Researcher: The binder covers a mostly helical patch of acyl carrier protein from Pseudomonas, where acidic side chains lie among hydrophobic ones, along with a neighbouring loop.

The target sequence is: MLLVGFSVRFETEGKVIELLSDYFSMDYGVIVLGSSLVEDLYVDSIELLEIVMMLNDAFGIVLPEREVANLRVVDDICCLVWAEQSLIDN

The starting nanobody is: EVQLVESGGGLVQPGGSLRLSCTASGMISGKYLMGWYRQAPGNQRELAATISSHGYTLYADSVKGRFTISRDKNTVYLQMNSLKPEDTAVYYCHLLAIIRPGTTPDYWGQGTQVTVSS

The two are predicted to dock like this:
Amino acid sequence: MLLVGFSVRFETEGKVIELLSDYFSMDYGVIVLGSSLVEDLYVDSIELLEIVMMLNDAFGIVLPEREVANLRVVDDICCLVWAEQSLIDN
Amino acid sequence: EVQLVESGGGLVQPGGSLRLSCTASGMISGKYLMGWYRQAPGNQRELAATISSHGYTLYADSVKGRFTISRDKNTVYLQMNSLKPEDTAVYYCHLLAIIRPGTTPDYWGQGTQVTVSS
């Protein structure tokens, strides 16, 4: 059903933002879907890998390394997590 | 400048246990991934387990539930339980760390042999 798909998407976005906010020690609302990983959050290569490991564990997924290399903004992370989560069909 | 000192390999019977350790000499940043890759004869080197400086872990599917990676300061430990003959390999300590902005060099230990044989 279309409503089920929208519900899972919003839950995924909310959880991703919550996890990132905790990772960077930022209050909720500071990180938004448009936040740039490099220019706004200053993510370095180790942090990116840690964030991927955190997301894999939290969602029970494995984010593809080639797609991780293309992440630029927070929304890219949400889309990738949602796509991988949909394949597992929690 | 960074050196990895490994220990703990050896010969063990199936079902046995071994504990590997690896210490990184020299200080880098507080952000790193450190862990173990393994290479059996005729195969490519593959990840076994890794842990980040913040405690996030990643395990190969083939070792989940049997291997546990942990860390204490600059030392990582790999507890290997319920060992199987297919775990036989040279285990290499691996460190991925930021030394300078814009670079993320990796470092490798010399490797330690783990042999699981009856």
């Amino acid at each position: 059903m279309l409503l089920v798909g929208f519900s899972v998407r919003f839950e995924t976005e909310g959880k991703v933002i919550e996890l990132l906010s905790d990772y960077f020690s930022m209050d909720y609302g500071v990180i938004v879907l448009g936040s740039s990983l490099v220019e706004d959050l200053y993510v370095d290569s180790i942090e990116l890998l840690e964030i991927v490991m955190m997301l894999n564990d939290a969602f029970g997924i494995v984010l593809p390394e080639r797609e991780v290399a293309n992440l630029r903004v927070v929304d890219d992370i949400c889309c990738l997590v949602w796509a991988e989560q949909s394949l597992i069909d929690n | 400048e960074v050196q990895l000192v490994e220990s703990g390999g050896g010969l063990v019977q199936p079902g046995g246990s071994l504990r590997l350790s690896c210490t990184a000499s020299g200080m880098i940043s507080g952000k790193y991934l450190m862990g173990w890759y393994r290479q059996a004869p005729g195969n490519q080197r593959e990840l076994a387990a890794t842990i980040s400086s913040h405690g996030y872990t990643l395990y190969a599917d083939s070792v989940k539930g049997r291997f546990t990676i942990s860390r204490d300061k600059n030392t990582v430990y790999l507890q290997m339980n319920s060992l199987k003959p297919e775990d036989t390999a040279v285990y290499y300590c691996h460190l991925l760390a930021i030394i300078r902005p814009g670079t993320t060099p990796d470092y490798w230990g010399q490797g330690t042999q783990v042999t699981v044989s009856s």

Numbering runs sequentially along each chain, with no antibody scheme. How do the two meet?

Modeller: Every structure and outcome here is computed, with effects judged by comparing predicted interfaces, and nothing is measured. In the binder's CDR1, Lys31 forms salt bridges with target Asp44 and Glu47, while Leu33 rests on target Leu49 and Met53. In CDR2, Ser52 and His54 hydrogen-bond to target Glu50, Tyr56 lies against target Tyr23, Glu50 and Met54, and Leu58 meets target Met53. CDR3's Leu96, Ile98 and Thr104 gather around target Ile46. Edits are always to the binder, and each candidate is compared with the baseline, the best design so far.

Researcher: Does Tyr32Arg/Ser53Thr/Tyr56His leave the target bound more firmly than the baseline does?

Modeller: No, less firmly in the prediction. Binder Tyr32 and Ser53 only graze the target, whereas Tyr56 covers target Tyr23, Glu50 and Met54. A smaller, more polar histidine may cover them poorly, but the candidate has no reliable placement, so its contacts are unknown.

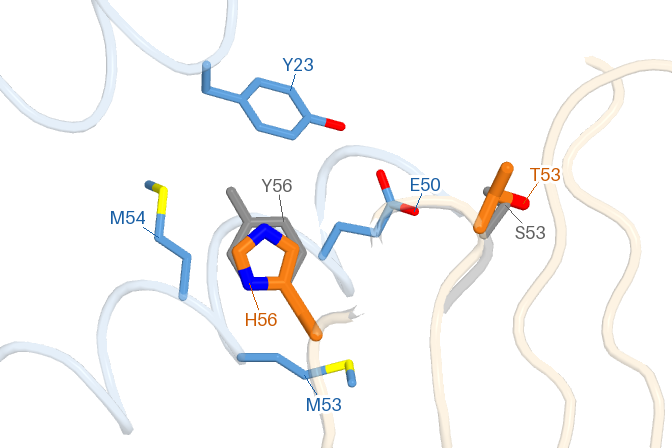
Tyr56His and Ser53Thr overlaid on the baseline pose near target Tyr23, Glu50, Met53 and Met54, with old side chains gray, new ones orange and target residues blue. These views use one predicted model apiece and draw its polar contacts as dashes; a bond that most other predictions lack is treated as absent in the text.

Researcher: Does Ser52Tyr/Tyr56Ile/Ile98Arg improve binding?

Modeller: No, predicted binding worsens, and the pose becomes uncertain. Tyrosine may be too bulky where binder Ser52 bonds to target Glu50. The candidate also gives up the ring at 56 and puts a charge where Ile98 meets target Asp44 and Ile46. Any of these could matter.

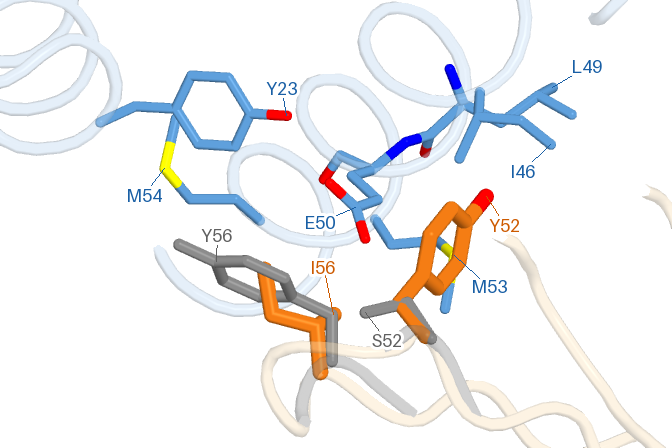
Ser52Tyr and Tyr56Ile superimposed on the baseline pose, near target Tyr23, Glu50 and Met54.

Researcher: Does Thr57Tyr/Leu58Val compromise recognition of the target?

Modeller: No, predicted recognition is about the same, and the baseline stays. Binder position 57 only brushes target Met53, whether threonine or tyrosine. Valine at 58 still leans on that methionine, suggesting a smaller hydrophobic group can serve.

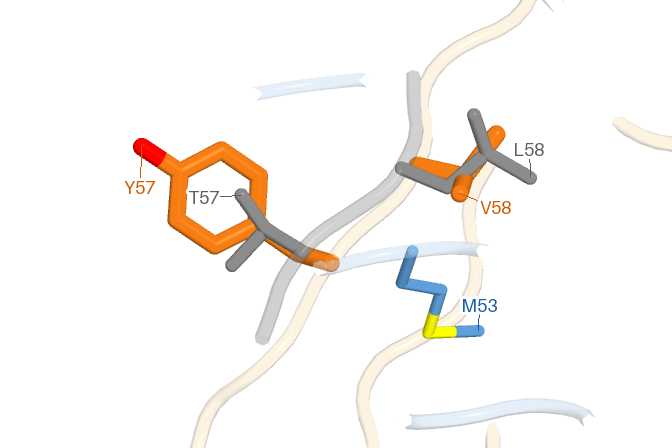
Leu58Val and Thr57Tyr beside target Met53.

Researcher: Is the target held more firmly with Leu33Phe/Tyr56Glu?

Modeller: No, the expected hold is weaker, with no trustworthy pose. Phenylalanine may crowd the spot where binder Leu33 meets target Leu49 and Met53. Glutamate at 56 replaces an aromatic surface with a negative charge near target Glu50, which could repel it.

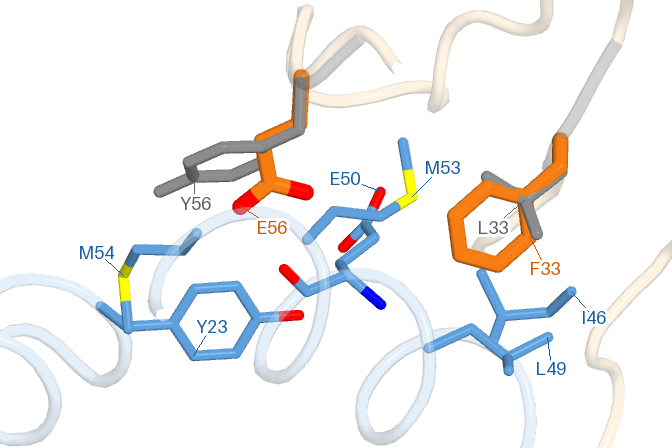
Tyr56Glu and Leu33Phe laid over the baseline pose, near target Tyr23, Leu49, Glu50 and Met53.

Researcher: Does Ser52Ile/Tyr56Leu improve binding?

Modeller: No, it is predicted to bind worse, and its position is unresolved. Isoleucine cannot make binder Ser52's hydrogen bond to target Glu50. Leucine at 56 stays hydrophobic but lacks tyrosine's reach and flat face, so shape may matter there too.

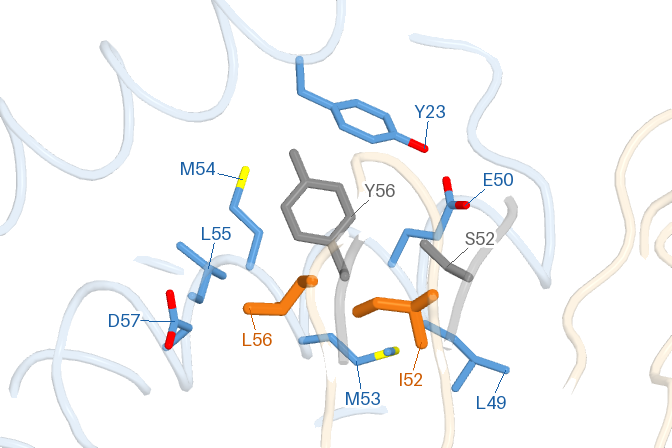
Tyr56Leu and Ser52Ile placed on the baseline pose, near target Tyr23, Glu50, Met53 and Met54.

Researcher: Does recognition suffer with Ser52Gly/Thr57Leu?

Modeller: Yes, predicted recognition suffers, and no dependable arrangement emerges. Binder position 57, at the fringe of target Met53, has already accepted a large residue. I therefore suspect the glycine, which removes the hydroxyl bonded to target Glu50 and may loosen CDR2.

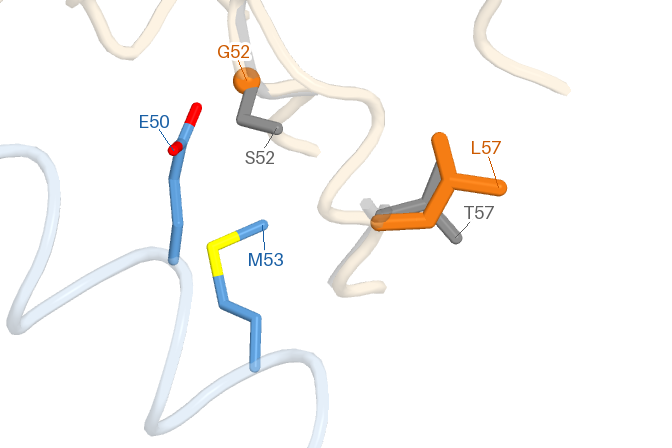
Ser52Gly and Thr57Leu overlaid on the baseline pose, beside target Glu50 and Met53.

Researcher: Does Leu58Tyr/Ile98Leu give a firmer hold than the baseline?

Modeller: Yes, the modelled hold is firmer, and this becomes the baseline. Binder Tyr58 keeps the contact with target Met53, and aromatic rings often pair well with methionine's sulfur. Leu98 stays against target Asp44 but loses Ile46 in this model. The ring is a plausible source of the gain, though neither edit appears alone.

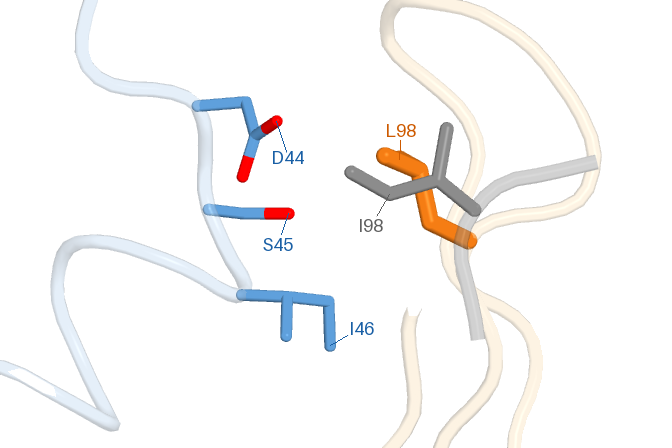
Ile98Leu beside target Asp44, Ser45 and Ile46.

Researcher: Does Gly30Ser/Leu33Phe/Gly102Asn improve binding?

Modeller: No, computed binding is worse, and the docking is doubtful. Neither binder glycine has a lasting target contact, though replacing them could restrict the loops. Phe33 features in a second setback, which suggests that target Leu49 and Met53 suit leucine better than a rigid ring.

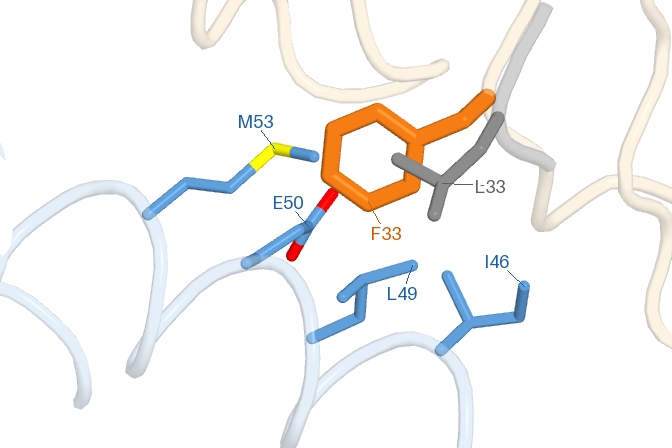
Leu33Phe near target Ile46, Leu49, Glu50 and Met53.

Researcher: Does Lys31Asn/Tyr32Met/Tyr56Val compromise recognition?

Modeller: Yes, severely in the prediction, leaving no credible pose. Neutral asparagine cannot replace binder Lys31's salt bridges to target Asp44 and Glu47, and valine offers far less surface than Tyr56. Those losses seem likelier causes than altering Tyr32, which only skims target Ile46.

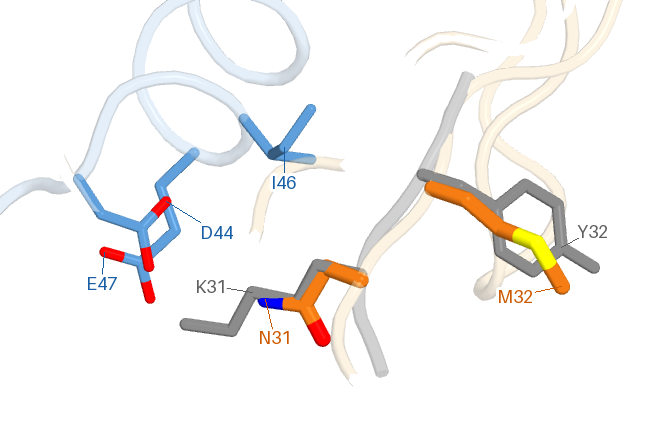
Lys31Asn and Tyr32Met superimposed on the baseline pose, near target Asp44, Ile46 and Glu47.

Researcher: Is the target bound more firmly with Ser52Asn/Thr104Gln?

Modeller: No, far less firmly by prediction, and the binder cannot be placed with confidence. Asparagine can donate hydrogen bonds, but may not fit where binder Ser52 meets target Glu50. Glutamine replaces the compact Thr104 against target Ile46 with something longer and more polar.

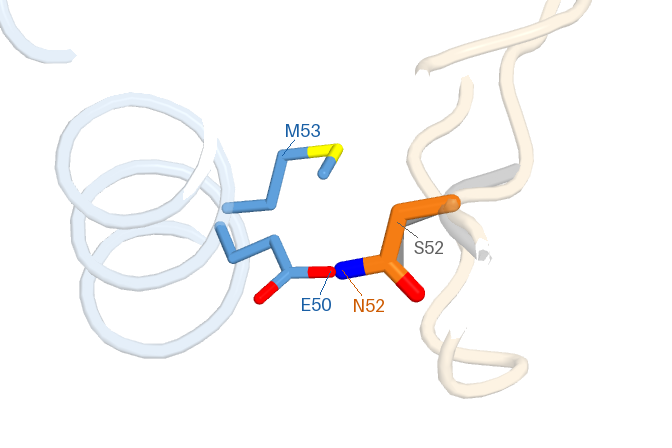
Ser52Asn laid over the baseline pose, beside target Glu50 and Met53.

Researcher: Does Lys31Arg/Ser52Thr/Thr104Ser improve binding?

Modeller: No, predicted binding is much worse, with no settled pose. The edits keep the charge facing target Asp44 and Glu47 and the hydroxyl facing Glu50. However, arginine has a broader tip, threonine adds a methyl, and serine removes one beside target Ile46. I infer that at least one site needs a precise shape.

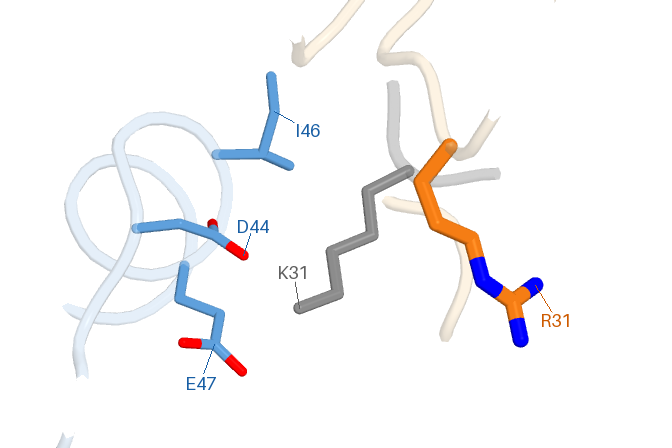
Lys31Arg overlaid on the baseline pose, near target Asp44, Ile46 and Glu47.

Researcher: Does His54Arg/Pro101Arg/Gly102Asn impair recognition?

Modeller: No, predicted recognition improves, and all three edits carry forward. Binder Arg54 lies against target Glu50, though without histidine's hydrogen bond. Where Pro101 had no stable contact, Arg101 rests on target Tyr42 and Asp44 and makes a backbone hydrogen bond to Ser45, which Asn102 just reaches. Added positive charge should suit this acidic surface, and losing proline frees a backbone NH, but the credit is shared.

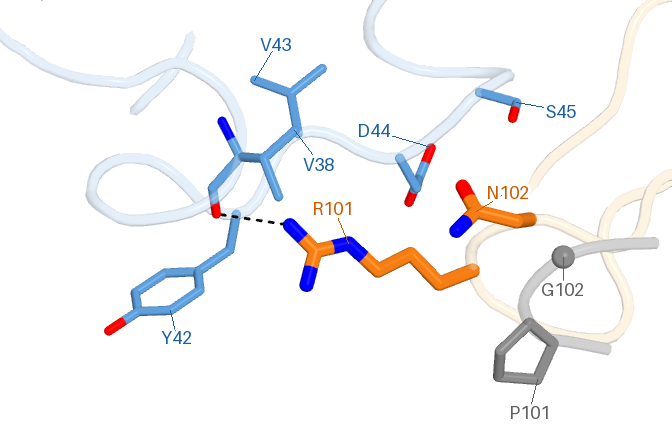
Pro101Arg and Gly102Asn beside target Tyr42, Val43, Asp44 and Ser45.

Researcher: Does Ala97Glu/Pro105Ala leave the target more firmly bound?

Modeller: Yes, more firmly as modelled, making this the new baseline. Neither CDR3 position holds a contact with the target, before or after. Elsewhere, binder Arg54 now lies against target Tyr23. The loops may settle differently, but the edited residues' contacts don't explain the gain.

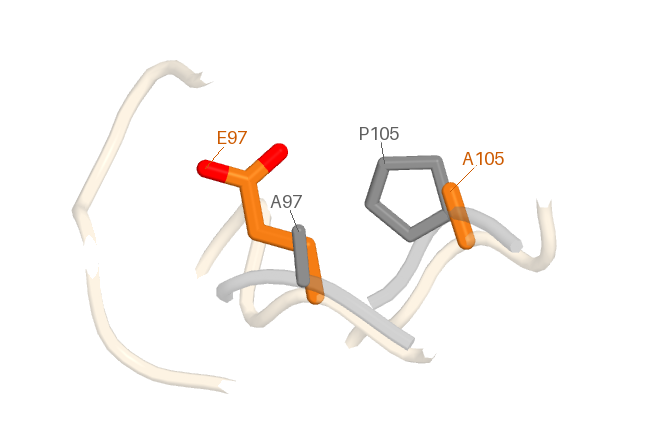
Ala97Glu and Pro105Ala, with no target residue close enough to show.

Researcher: Does Glu97Gln/Thr103Tyr improve binding?

Modeller: No, it weakens predicted binding. Binder position 97 remains clear of the target, and Tyr103 loses threonine's faint touch on target Ser45. Their neighbours suffer more: Arg101 loses its contact with target Asp44 and its backbone bond to Ser45, and Thr104 leaves target Ile46. That suggests CDR3 has shifted.

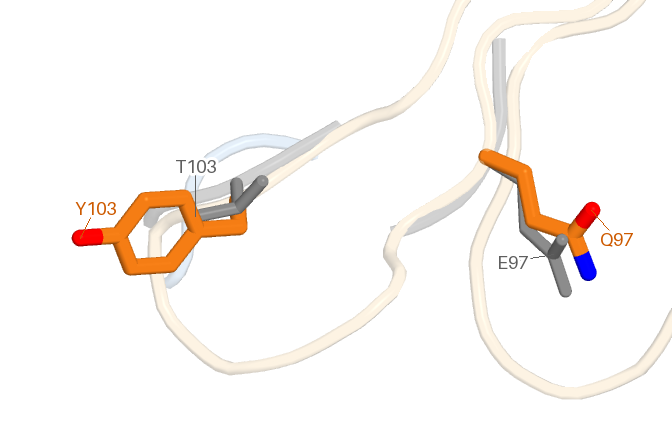
Thr103Tyr and Glu97Gln, with no target residue near enough to draw.

Researcher: Does Tyr32Phe/Arg54Lys compromise recognition?

Modeller: No, computed recognition is essentially unchanged, so the baseline stands. Binder Phe32 grazes target Ile46 just as tyrosine does. Arg54 hydrogen-bonds to target Tyr23's side chain and backbone, while Lys54 gives up Tyr23 for a backbone hydrogen bond with target Glu50. Either long, positive side chain seems workable.

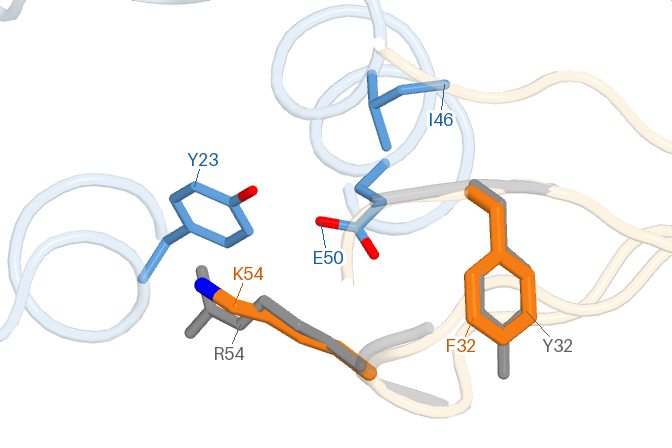
Arg54Lys and Tyr32Phe near target Tyr23, Ile46 and Glu50.

Researcher: Is the hold firmer with Tyr32Gln/Ser53Lys?

Modeller: No, it is predicted to be far weaker. Binder positions 32 and 53 remain marginal to target Ile46 and Glu50 respectively, so the lysine gains no salt bridge. Binder Arg54 loses a hydrogen bond to target Tyr23, which hardly explains so large a drop. The original residues may help shape their loops.

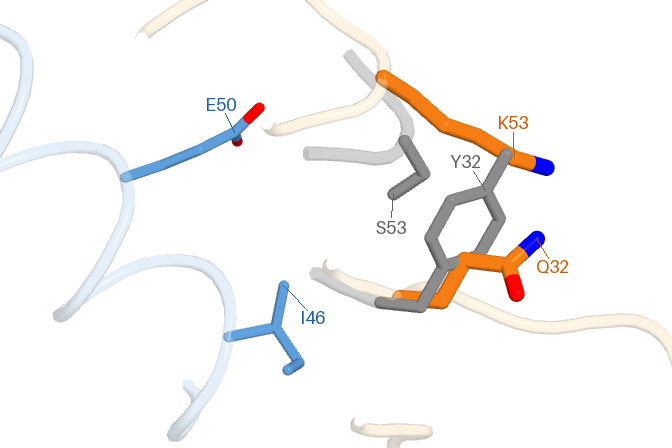
Tyr32Gln and Ser53Lys near target Ile46 and Glu50.

Researcher: Does Lys31Gly/Ser52Pro/Thr57Phe improve binding?

Modeller: No, expected binding falls sharply, and the pose is unreliable. Glycine removes binder Lys31's salt bridges and its contact with target Ile46. Proline removes the hydroxyl serving target Glu50 and constrains CDR2. Phe57, at the edge of target Met53, seems less suspect, since tyrosine is tolerated there.

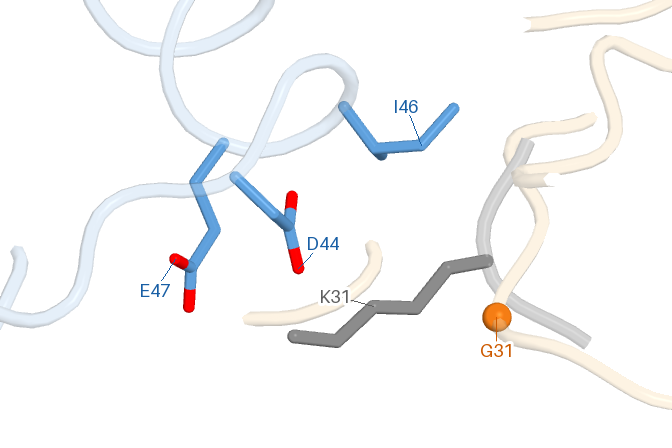
Lys31Gly near target Asp44, Ile46 and Glu47.

Researcher: Does recognition suffer with Lys31Arg/Leu33Arg?

Modeller: Yes, predicted recognition suffers greatly, with no convincing placement. Binder Arg33 would put a charge against hydrophobic target Leu49 and Met53, and Arg31 may not reproduce lysine's fit at Asp44 and Glu47. Positive charge apparently needs the proper location, even on an acidic target.

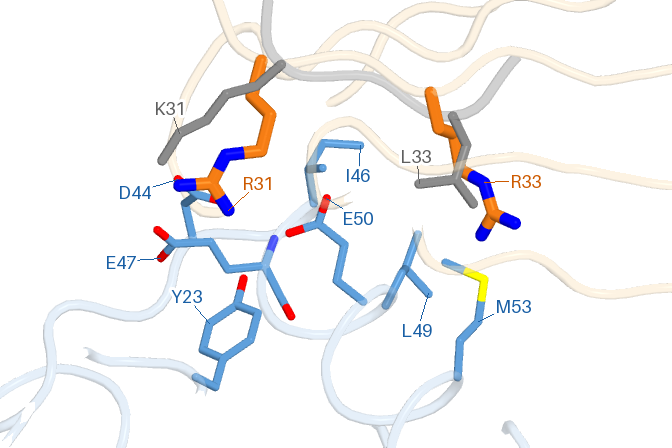
Leu33Arg and Lys31Arg placed on the baseline pose, near target Asp44, Glu47, Leu49 and Met53.

Researcher: Does Ser53Asp/Thr57Ala/Tyr58Asn leave the target bound more firmly?

Modeller: No, much less firmly in the model. Binder Asp53 brings a negative charge near target Glu50, and Ala57 loses the light touch on target Met53. Asn58 still meets Met53 and gains a hydrogen bond to target Asn56, but binder Tyr56 loses Glu50. Repulsion and poorer hydrophobic cover may outweigh the new bond.

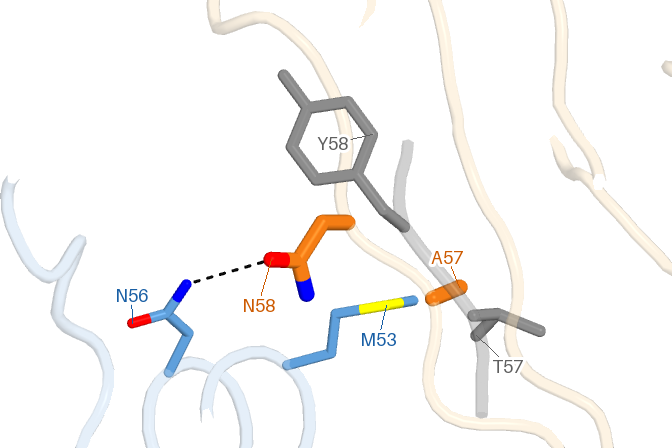
Tyr58Asn and Thr57Ala beside target Met53 and Asn56.

Researcher: Which design is best overall?

Modeller: The one carrying His54Arg/Leu58Tyr/Ala97Glu/Ile98Leu/Pro101Arg/Gly102Asn/Pro105Ala. Its predicted binding is far better than the starting design's, with moderate confidence in the interface.

Its sequence is: EVQLVESGGGLVQPGGSLRLSCTASGMISGKYLMGWYRQAPGNQRELAATISSRGYTYYADSVKGRFTISRDKNTVYLQMNSLKPEDTAVYYCHLLELIRRNTTADYWGQGTQVTVSS

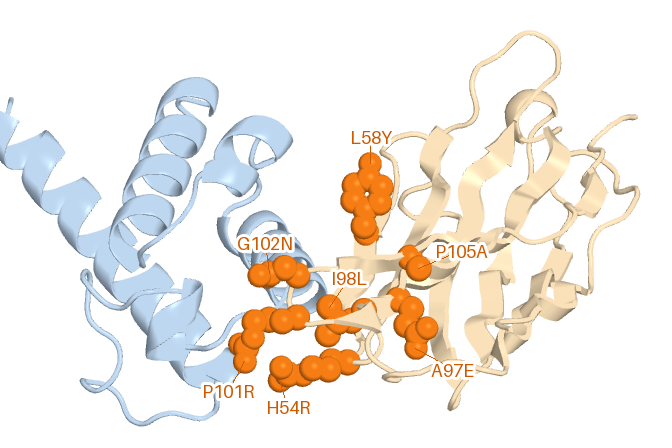
The whole final complex, with the target pale blue, the binder pale orange and side chains that differ from the start as orange spheres.

Researcher: What does this target want from a binder?

Modeller: The predictions favor precisely placed positive and polar groups at its acids, with close hydrophobic cover beside them. Binder Lys31 pairs with target Asp44 and Glu47, and little Ser52 donates a hydrogen bond to Glu50. Arginine or lysine serves at 54, near target Tyr23 and Glu50. Arg101 lies against target Asp44, its backbone bonded to that of Ser45.

For hydrophobic cover, they favor binder Leu33 on target Leu49 and Met53, the broad ring of Tyr56 across target Tyr23, Glu50, Met53 and Met54, and a hydrophobic or aromatic residue at 58 on Met53. Binder Leu96, Leu98 and Thr104 all meet target Ile46 in the final model.

Because the edits come in groups, individual preferences remain inferences. Still, every candidate replacing binder Lys31, Leu33, Ser52 or Tyr56 is predicted to bind worse, even with similar side chains. The predictions also favor keeping Ser53 and an aromatic residue at 32, avoiding negative charge near target Glu50, and treating CDR3 with care, since residues clear of the target may position those that touch it.